Scientist: What surface does this antibody Fv cover on the DUF2789 domain-containing protein from Moraxella?

Target: MLGDVEYTINELFAQLGLDDSDEAIEQFIKTHQLPGDVMLNQADFWNEKQKAFLNEEWRRDAVWSLVIDDLNERLHKEAM

Starting design: VH: QITLKESGPTLVKPTQTLTLTCTVSGFSLTDYRVHWIRQPPGKALEWLGVIRRADRKSYNAAFMSRLTITKDNSKNQVVLTMNNMDPVDTATYYCARGEPEDVNIVYWGQGTLVTVSS VL: DIQMTQSPSSLSASVGDRVTITCKASQDVVKYVAWYQQKPGKAPKLLIYDASNRLTGVPDRFSGSGYGTDFTFTISSLQPEDIATYFCQQDNNQFVTFGQGTKLEIK

Modelled complex:
Amino acid sequence: MLGDVEYTINELFAQLGLDDSDEAIEQFIKTHQLPGDVMLNQADFWNEKQKAFLNEEWRRDAVWSLVIDDLNERLHKEAM
Amino acid sequence: QITLKESGPTLVKPTQTLTLTCTVSGFSLTDYRVHWIRQPPGKALEWLGVIRRADRKSYNAAFMSRLTITKDNSKNQVVLTMNNMDPVDTATYYCARGEPEDVNIVYWGQGTLVTVSS
Amino acid sequence: DIQMTQSPSSLSASVGDRVTITCKASQDVVKYVAWYQQKPGKAPKLLIYDASNRLTGVPDRFSGSGYGTDFTFTISSLQPEDIATYFCQQDNNQFVTFGQGTKLEIK
Repeated sequence: MLGDVEYTINELFAQLGLDDSDEAIEQFIKTHQLPGDVMLNQADFWNEKQKAFLNEEWRRDAVWSLVIDDLNERLHKEAM
Repeated sequence: QITLKESGPTLVKPTQTLTLTCTVSGFSLTDYRVHWIRQPPGKALEWLGVIRRADRKSYNAAFMSRLTITKDNSKNQVVLTMNNMDPVDTATYYCARGEPEDVNIVYWGQGTLVTVSS
Repeated sequence: DIQMTQSPSSLSASVGDRVTITCKASQDVVKYVAWYQQKPGKAPKLLIYDASNRLTGVPDRFSGSGYGTDFTFTISSLQPEDIATYFCQQDNNQFVTFGQGTKLEIK
């Protein structure tokens, strides 16, 4: 069921195989800012498994898509 | 059995606000996203935006300052509101269902032509 | 914002000809390109998704290929009923972009 399920950003980082502590997440976001014309799933710092997961979950509006939206916004703070 | 149908005014004066309603049948708006796409006569398709689960929205940047998409799951309705209409906004407006498993737009409404003129 | 540049803008071909239409993305869209057929007065009809997958019921003469930024749509042997405008579309994320279209006519 894809309805109103919402995961946390910590859960997303765990799913991506990354350190999911609040501190690690803030550091990741600070150091991985994207240009305004580069979407999150197009960033070159993802490995192939991470990119595939992000592509499929985000473009399909799957259960992780809402938290992926939020990460994308946070990775574009400087471009805004 | 899956249908989408656009309804609303076919003639709008410049500067007025356009409101179009997409009424859906055969599926639940809690499970599927709905796109709005328009096509000026004889020209290319223009994606306007999408409304998704949890009322999340993505808009084409060229239109986002004057575009609002809302929905009412219980009424099976998706509503497009576009402010400050101009003759260049004359187009056929479509609503269409985005598929949940593959990002495809298979089911389209028949479209409604909206003419913007004095 | 990802732009899709489609060529040619119009094309005239004979029944039985091989027809090729190309679409170039301004950014890497991996494989996430679809191709639509639109006949006058009708809504678009999806033919190809994820660059190369034919939707169920689409004739074998329609095919697509590409990855990254360069995509090709092919009709292997043009039939009279294939007269239409064809559009590419990217959906690499929640933002959709269509190409400008290719108007296909029989000469």

Colleague: It covers a largely acidic patch of helices and loops, with two adjacent arginines. All structures and outcomes here are model predictions, not experimental results. Numbering runs sequentially along each chain, and residues without a heavy-chain or light-chain label are the target's.

Scientist: The first round makes heavy-chain Ser58→Tyr and light-chain Asn92→Ile. What happens?

Colleague: The serine has no stable contact, while the asparagine's backbone hydrogen-bonds to Asn41. Predicted binding is stronger, so both changes carry forward. The tyrosine rests against Trp58 and hydrogen-bonds to Asp69; the isoleucine keeps the backbone bond and meets Asn55. Either may help by burying more surface.

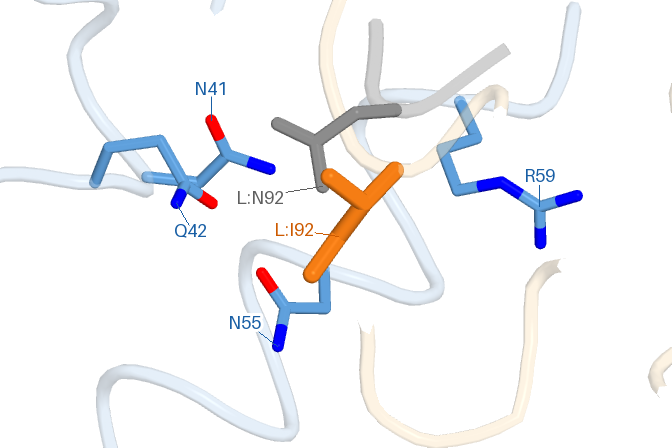
Light-chain Asn92→Ile near Asn41 and Asn55, with the old side chain gray, the new orange and target residues blue. Only one of the repeated predictions is pictured each time, with dashes for its possible hydrogen bonds; a bond that most other predictions lack is treated as absent in the text.

Scientist: And heavy-chain Val103→Lys with light-chain Gln94→Val?

Colleague: The original valine touches Arg59; the glutamine lies against Trp58 and bonds to its backbone. Against the best design so far, the pair is predicted to be neutral and is not kept. The lysine finds no lasting partner, but the new valine still covers Trp58, which may suffice.

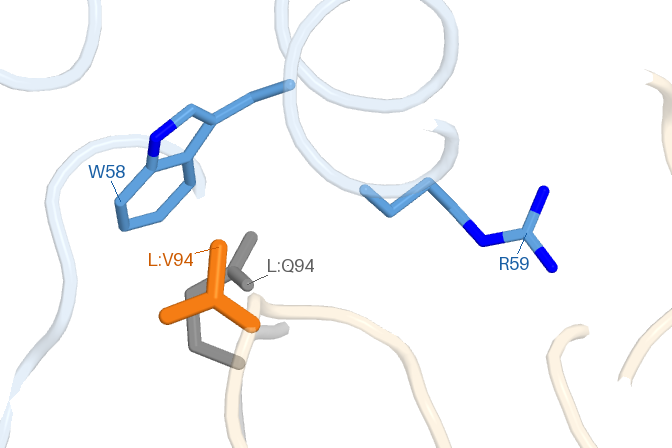
Light-chain Gln94→Val beside Trp58 and Arg59.

Scientist: What about heavy-chain Glu101→Asp and light-chain Tyr32→Phe?

Colleague: The glutamate forms a salt bridge with Arg60; the tyrosine bonds to Glu56 and leans on Arg59. Predicted binding is about the same, so neither stays. The aspartate's backbone bonds to Arg60, and phenylalanine contacts Asn55, Glu56 and Arg59, suggesting the ring matters more than its hydroxyl.

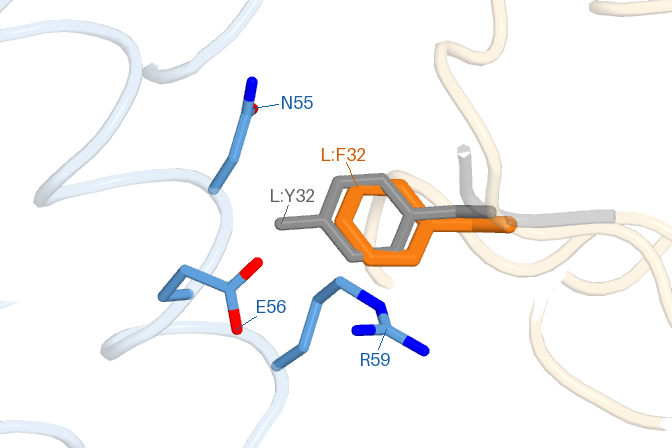
Light-chain Tyr32→Phe with Asn55, Glu56 and Arg59.

Scientist: Light-chain Gln27→Leu and light-chain Tyr32→Val?

Colleague: The glutamine grazes Gln42, and the tyrosine engages Glu56 and Arg59. This variant is less likely to bind, by the model. Valine still reaches Arg59, but the Glu56 bond goes, as does light-chain Asp91's salt bridge to Arg59. A ring may help position that arginine.

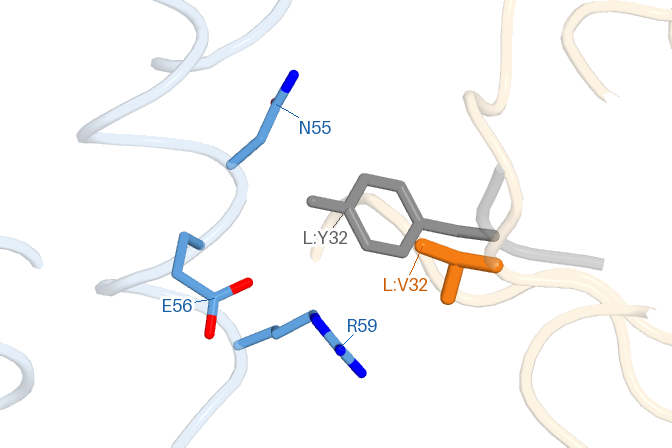
Light-chain Tyr32→Val with Asn55, Glu56 and Arg59.

Scientist: Suppose we combine heavy-chain Arg33→Lys, light-chain Tyr32→Asp and light-chain Ile92→Ala?

Colleague: The arginine bonds to Arg59's backbone and pairs with Asp61. The tyrosine contacts Glu56 and Arg59, the isoleucine Asn41 and Asn55. The combination is predicted to be very harmful. No reliable pose emerges, so contacts cannot explain it, though an aspartate near Glu56 could be repelled.

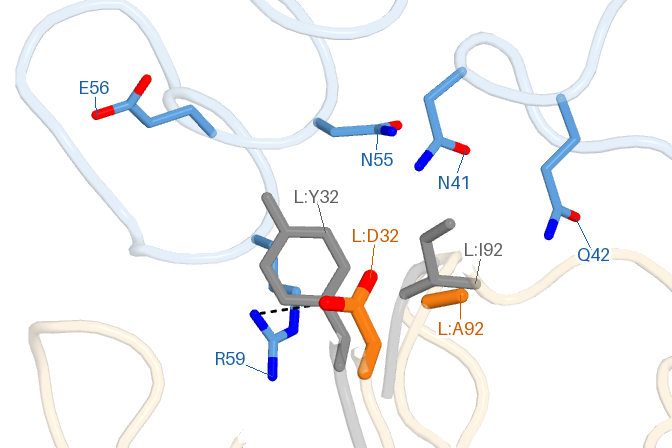
Light-chain Ile92→Ala and light-chain Tyr32→Asp near Asn41, Asn55, Glu56 and Arg59.

Scientist: How do heavy-chain Arg52→His and heavy-chain Glu101→Tyr fare?

Colleague: The arginine bridges Asp61 and Asp69 and bonds to the Trp58 and Arg60 backbones; the glutamate pairs with Arg60. Predicted binding is weaker. Histidine, shorter and mostly uncharged, only brushes the aspartates. The tyrosine's contact with Ala62 and backbone bond to Arg60 probably cannot repay the lost salt bridges.

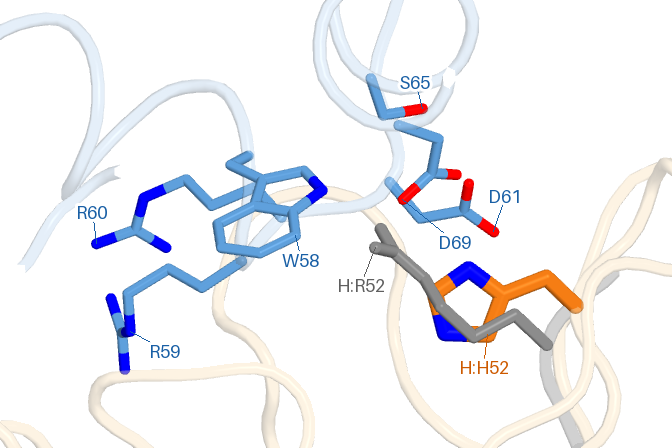
Heavy-chain Arg52→His among Trp58, Arg60, Asp61 and Asp69.

Scientist: How about light-chain Phe95→Arg and light-chain Val96→Tyr?

Colleague: The phenylalanine sits against Met39, and the valine has no regular partner. The pair is predicted to be beneficial and joins the best design so far. Arginine retains the Met39 contact and adds a hydrogen bond to Gly36's backbone, a plausible source of the gain. The tyrosine makes no stable contact but could act indirectly.

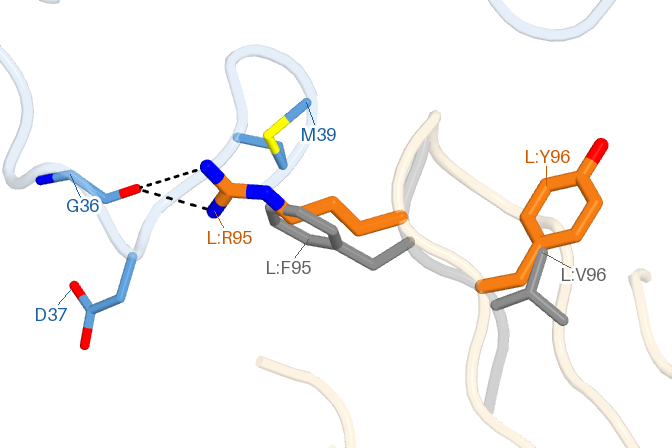
Light-chain Phe95→Arg and light-chain Val96→Tyr with Gly36, Asp37 and Met39.

Scientist: And heavy-chain Asp31→Leu, heavy-chain Val103→Gly and light-chain Tyr32→Trp?

Colleague: The aspartate lacks a consistent contact, the valine touches Arg59 and Arg60, and the tyrosine engages Glu56 and Arg59. By the model, this design is more likely to bind, and all three are kept. Tryptophan spreads over Glu56 and Arg59, leucine skims Asp61, and glycine hardly meets Arg59, which gains a bond from heavy-chain Asp102's backbone. The broader ring, a freer loop or less negative charge near Asp61 could each contribute.

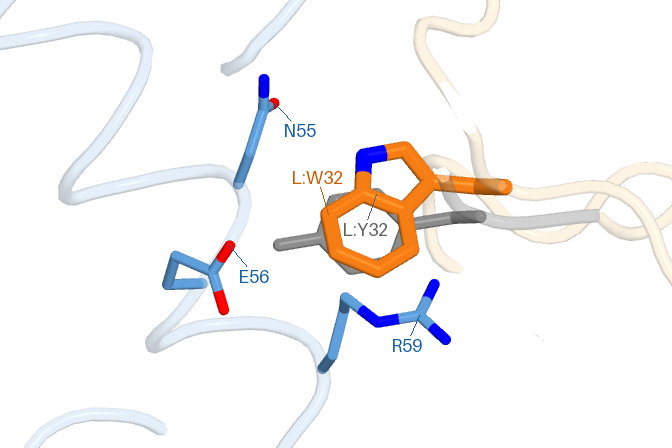
Light-chain Tyr32→Trp with Asn55, Glu56 and Arg59.

Scientist: What comes of heavy-chain Arg33→Thr, heavy-chain Ala54→Leu and light-chain Asn93→Arg?

Colleague: The original arginine holds Arg59 and Asp61, the alanine grazes Leu66, and the asparagine touches Met39 and bonds to Gln42. Predicted binding is far weaker. The model cannot place the antibody confidently, so losing the Asp61 salt bridge is only a possible cause.

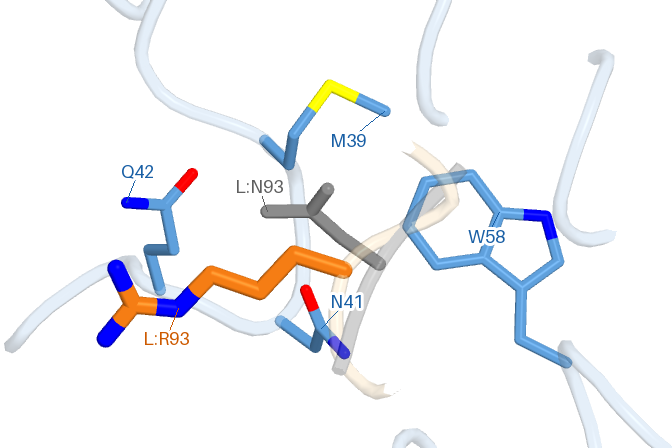
Light-chain Asn93→Arg near Met39, Asn41, Gln42 and Trp58.

Scientist: Heavy-chain Arg53→Leu with light-chain Trp32→Tyr?

Colleague: The arginine lies along Asp61 and Leu66, bonding to Ser65 and Ala62's backbone; the tryptophan covers Glu56 and Arg59. The changes are predicted to be harmless, without a gain, and are left out. Leucine keeps only Asp61, while tyrosine bonds to Glu56 and light-chain Lys31 pairs with it, perhaps compensating.

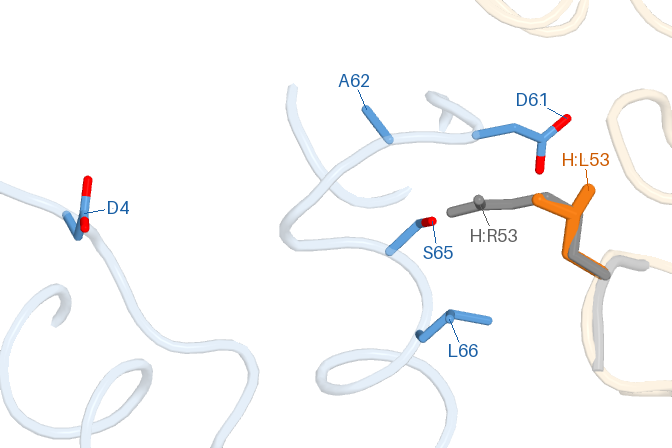
Heavy-chain Arg53→Leu beside Asp61, Ala62, Ser65 and Leu66.

Scientist: What of heavy-chain Arg33→Asp and light-chain Arg95→Tyr?

Colleague: The first arginine engages Arg59 and Asp61, the second Gly36 and Met39. This round is predicted to be strongly deleterious. There is no trustworthy pose to inspect, but a carboxylate facing Asp61 would plausibly turn attraction into repulsion.

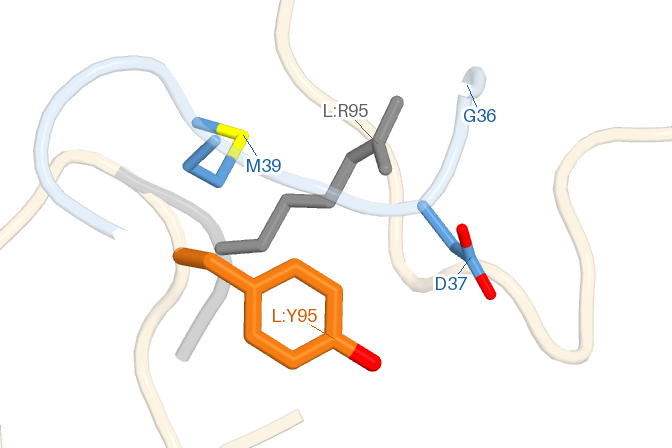
Light-chain Arg95→Tyr with Gly36, Asp37 and Met39.

Scientist: And heavy-chain Arg33→Met with heavy-chain Pro100→Lys?

Colleague: The arginine holds Arg59 and Asp61, and the proline shares a backbone-to-backbone bond with Asp61. The model rates this variant much less likely to bind. Methionine rests against Asp61 without a salt bridge, and lysine merely brushes Arg60 and Asp61. Nonpolar contact seems a poor substitute for polar bonds to this loop.

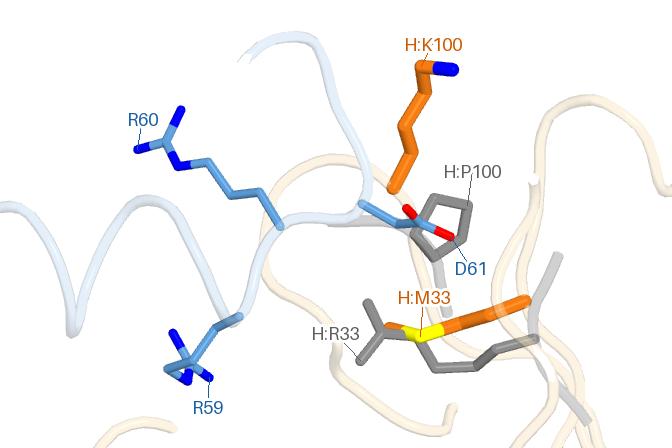
Heavy-chain Arg33→Met and heavy-chain Pro100→Lys beside Arg59, Arg60 and Asp61.

Scientist: How do heavy-chain Tyr58→Gly, heavy-chain Asp102→Thr and light-chain Trp32→Tyr compare?

Colleague: The heavy-chain tyrosine contacts Met39, Trp58 and Asp69, the aspartate's backbone bonds to Arg59, and the tryptophan covers Glu56 and Arg59. Predicted binding is much weaker than for the best design so far. Threonine preserves the backbone bond and the new tyrosine still covers its site, but glycine loses its position's contacts, making the missing heavy-chain ring the likeliest cause.

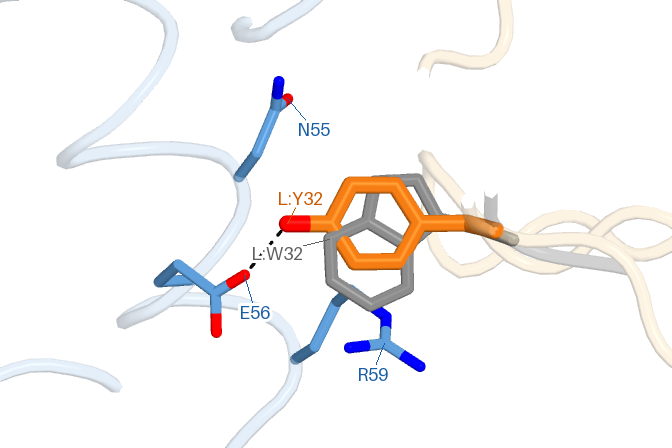
Light-chain Trp32→Tyr with Asn55, Glu56 and Arg59.

Scientist: Heavy-chain Arg56→Lys and light-chain Asp91→Pro?

Colleague: The arginine touches Asp69 and pairs with Glu73; the aspartate holds Arg59 through both charge and backbone. The round is predicted to be neutral and is not carried forward. Lysine reproduces the arginine's contacts, while proline scarcely reaches Arg59. Light-chain Asp50 still pairs with Arg59, which may cushion the loss.

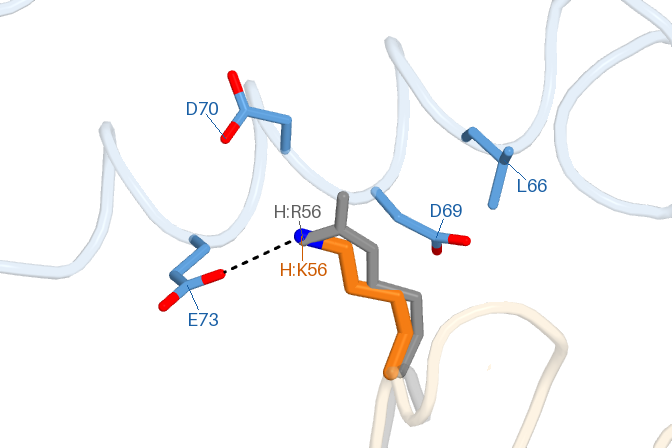
Heavy-chain Arg56→Lys near Asp69, Asp70 and Glu73.

Scientist: And heavy-chain Arg33→Leu, heavy-chain Arg56→Gly and light-chain Asp50→Ser?

Colleague: The old residues form salt bridges with Asp61, Glu73 and Arg59, respectively. Together the changes are predicted to be highly deleterious. Leucine lies against Asp61, glycine just grazes Asp69, and serine has no lasting contact. The lost charge pairs probably explain it, though their shares cannot be separated.

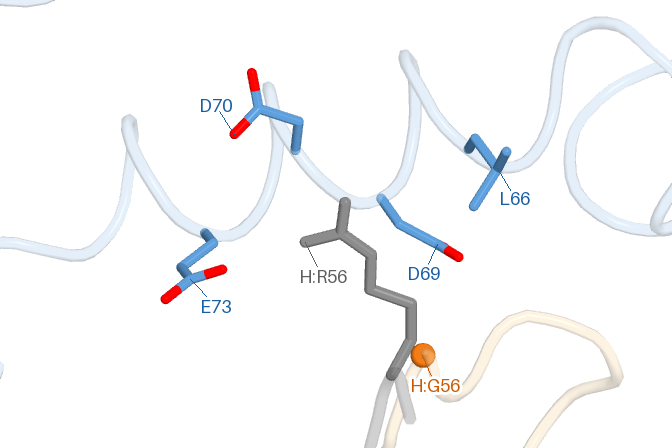
Heavy-chain Arg56→Gly near Asp69, Asp70 and Glu73.

Scientist: Which design comes out best overall?

Colleague: The one from round eight, whose predicted binding is far stronger than the start's, with a confidently modelled interface. Its heavy-chain changes are Asp31→Leu, Ser58→Tyr and Val103→Gly; its light-chain changes are Tyr32→Trp, Asn92→Ile, Phe95→Arg and Val96→Tyr.

Final design: VH: QITLKESGPTLVKPTQTLTLTCTVSGFSLTLYRVHWIRQPPGKALEWLGVIRRADRKYYNAAFMSRLTITKDNSKNQVVLTMNNMDPVDTATYYCARGEPEDGNIVYWGQGTLVTVSS VL: DIQMTQSPSSLSASVGDRVTITCKASQDVVKWVAWYQQKPGKAPKLLIYDASNRLTGVPDRFSGSGYGTDFTFTISSLQPEDIATYFCQQDINQRYTFGQGTKLEIK

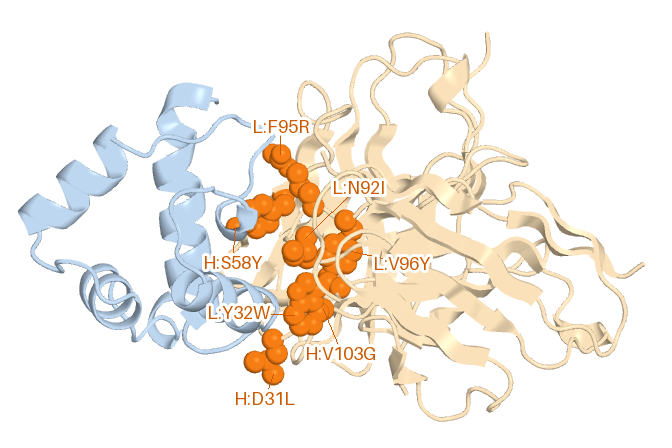
The whole final complex, target pale blue and binder pale orange, with side chains that differ from the start as orange spheres.

Scientist: So what does this target want from a binder?

Colleague: The changes come in groups, so individual roles are inferred. The predictions favor heavy-chain Arg33 and heavy-chain Arg52 facing Asp61 and the nearby backbone, with the latter also reaching Asp69, and a positive side chain at heavy-chain 56 for Glu73. They favor tyrosine at heavy-chain 58 against Trp58 and Asp69, an aromatic ring at light-chain 32 over Arg59, and a neighboring acid such as light-chain Asp50. At the edge, light-chain Ile92 appears to suit Asn41, and light-chain Arg95 suits Gly36 and Met39.

They disfavor replacing heavy-chain Arg33: every variant lacking it fares far worse, even with lysine. They also argue against shortening heavy-chain Arg52, removing the ring at heavy-chain 58 or light-chain 32, and giving up several salt bridges at once.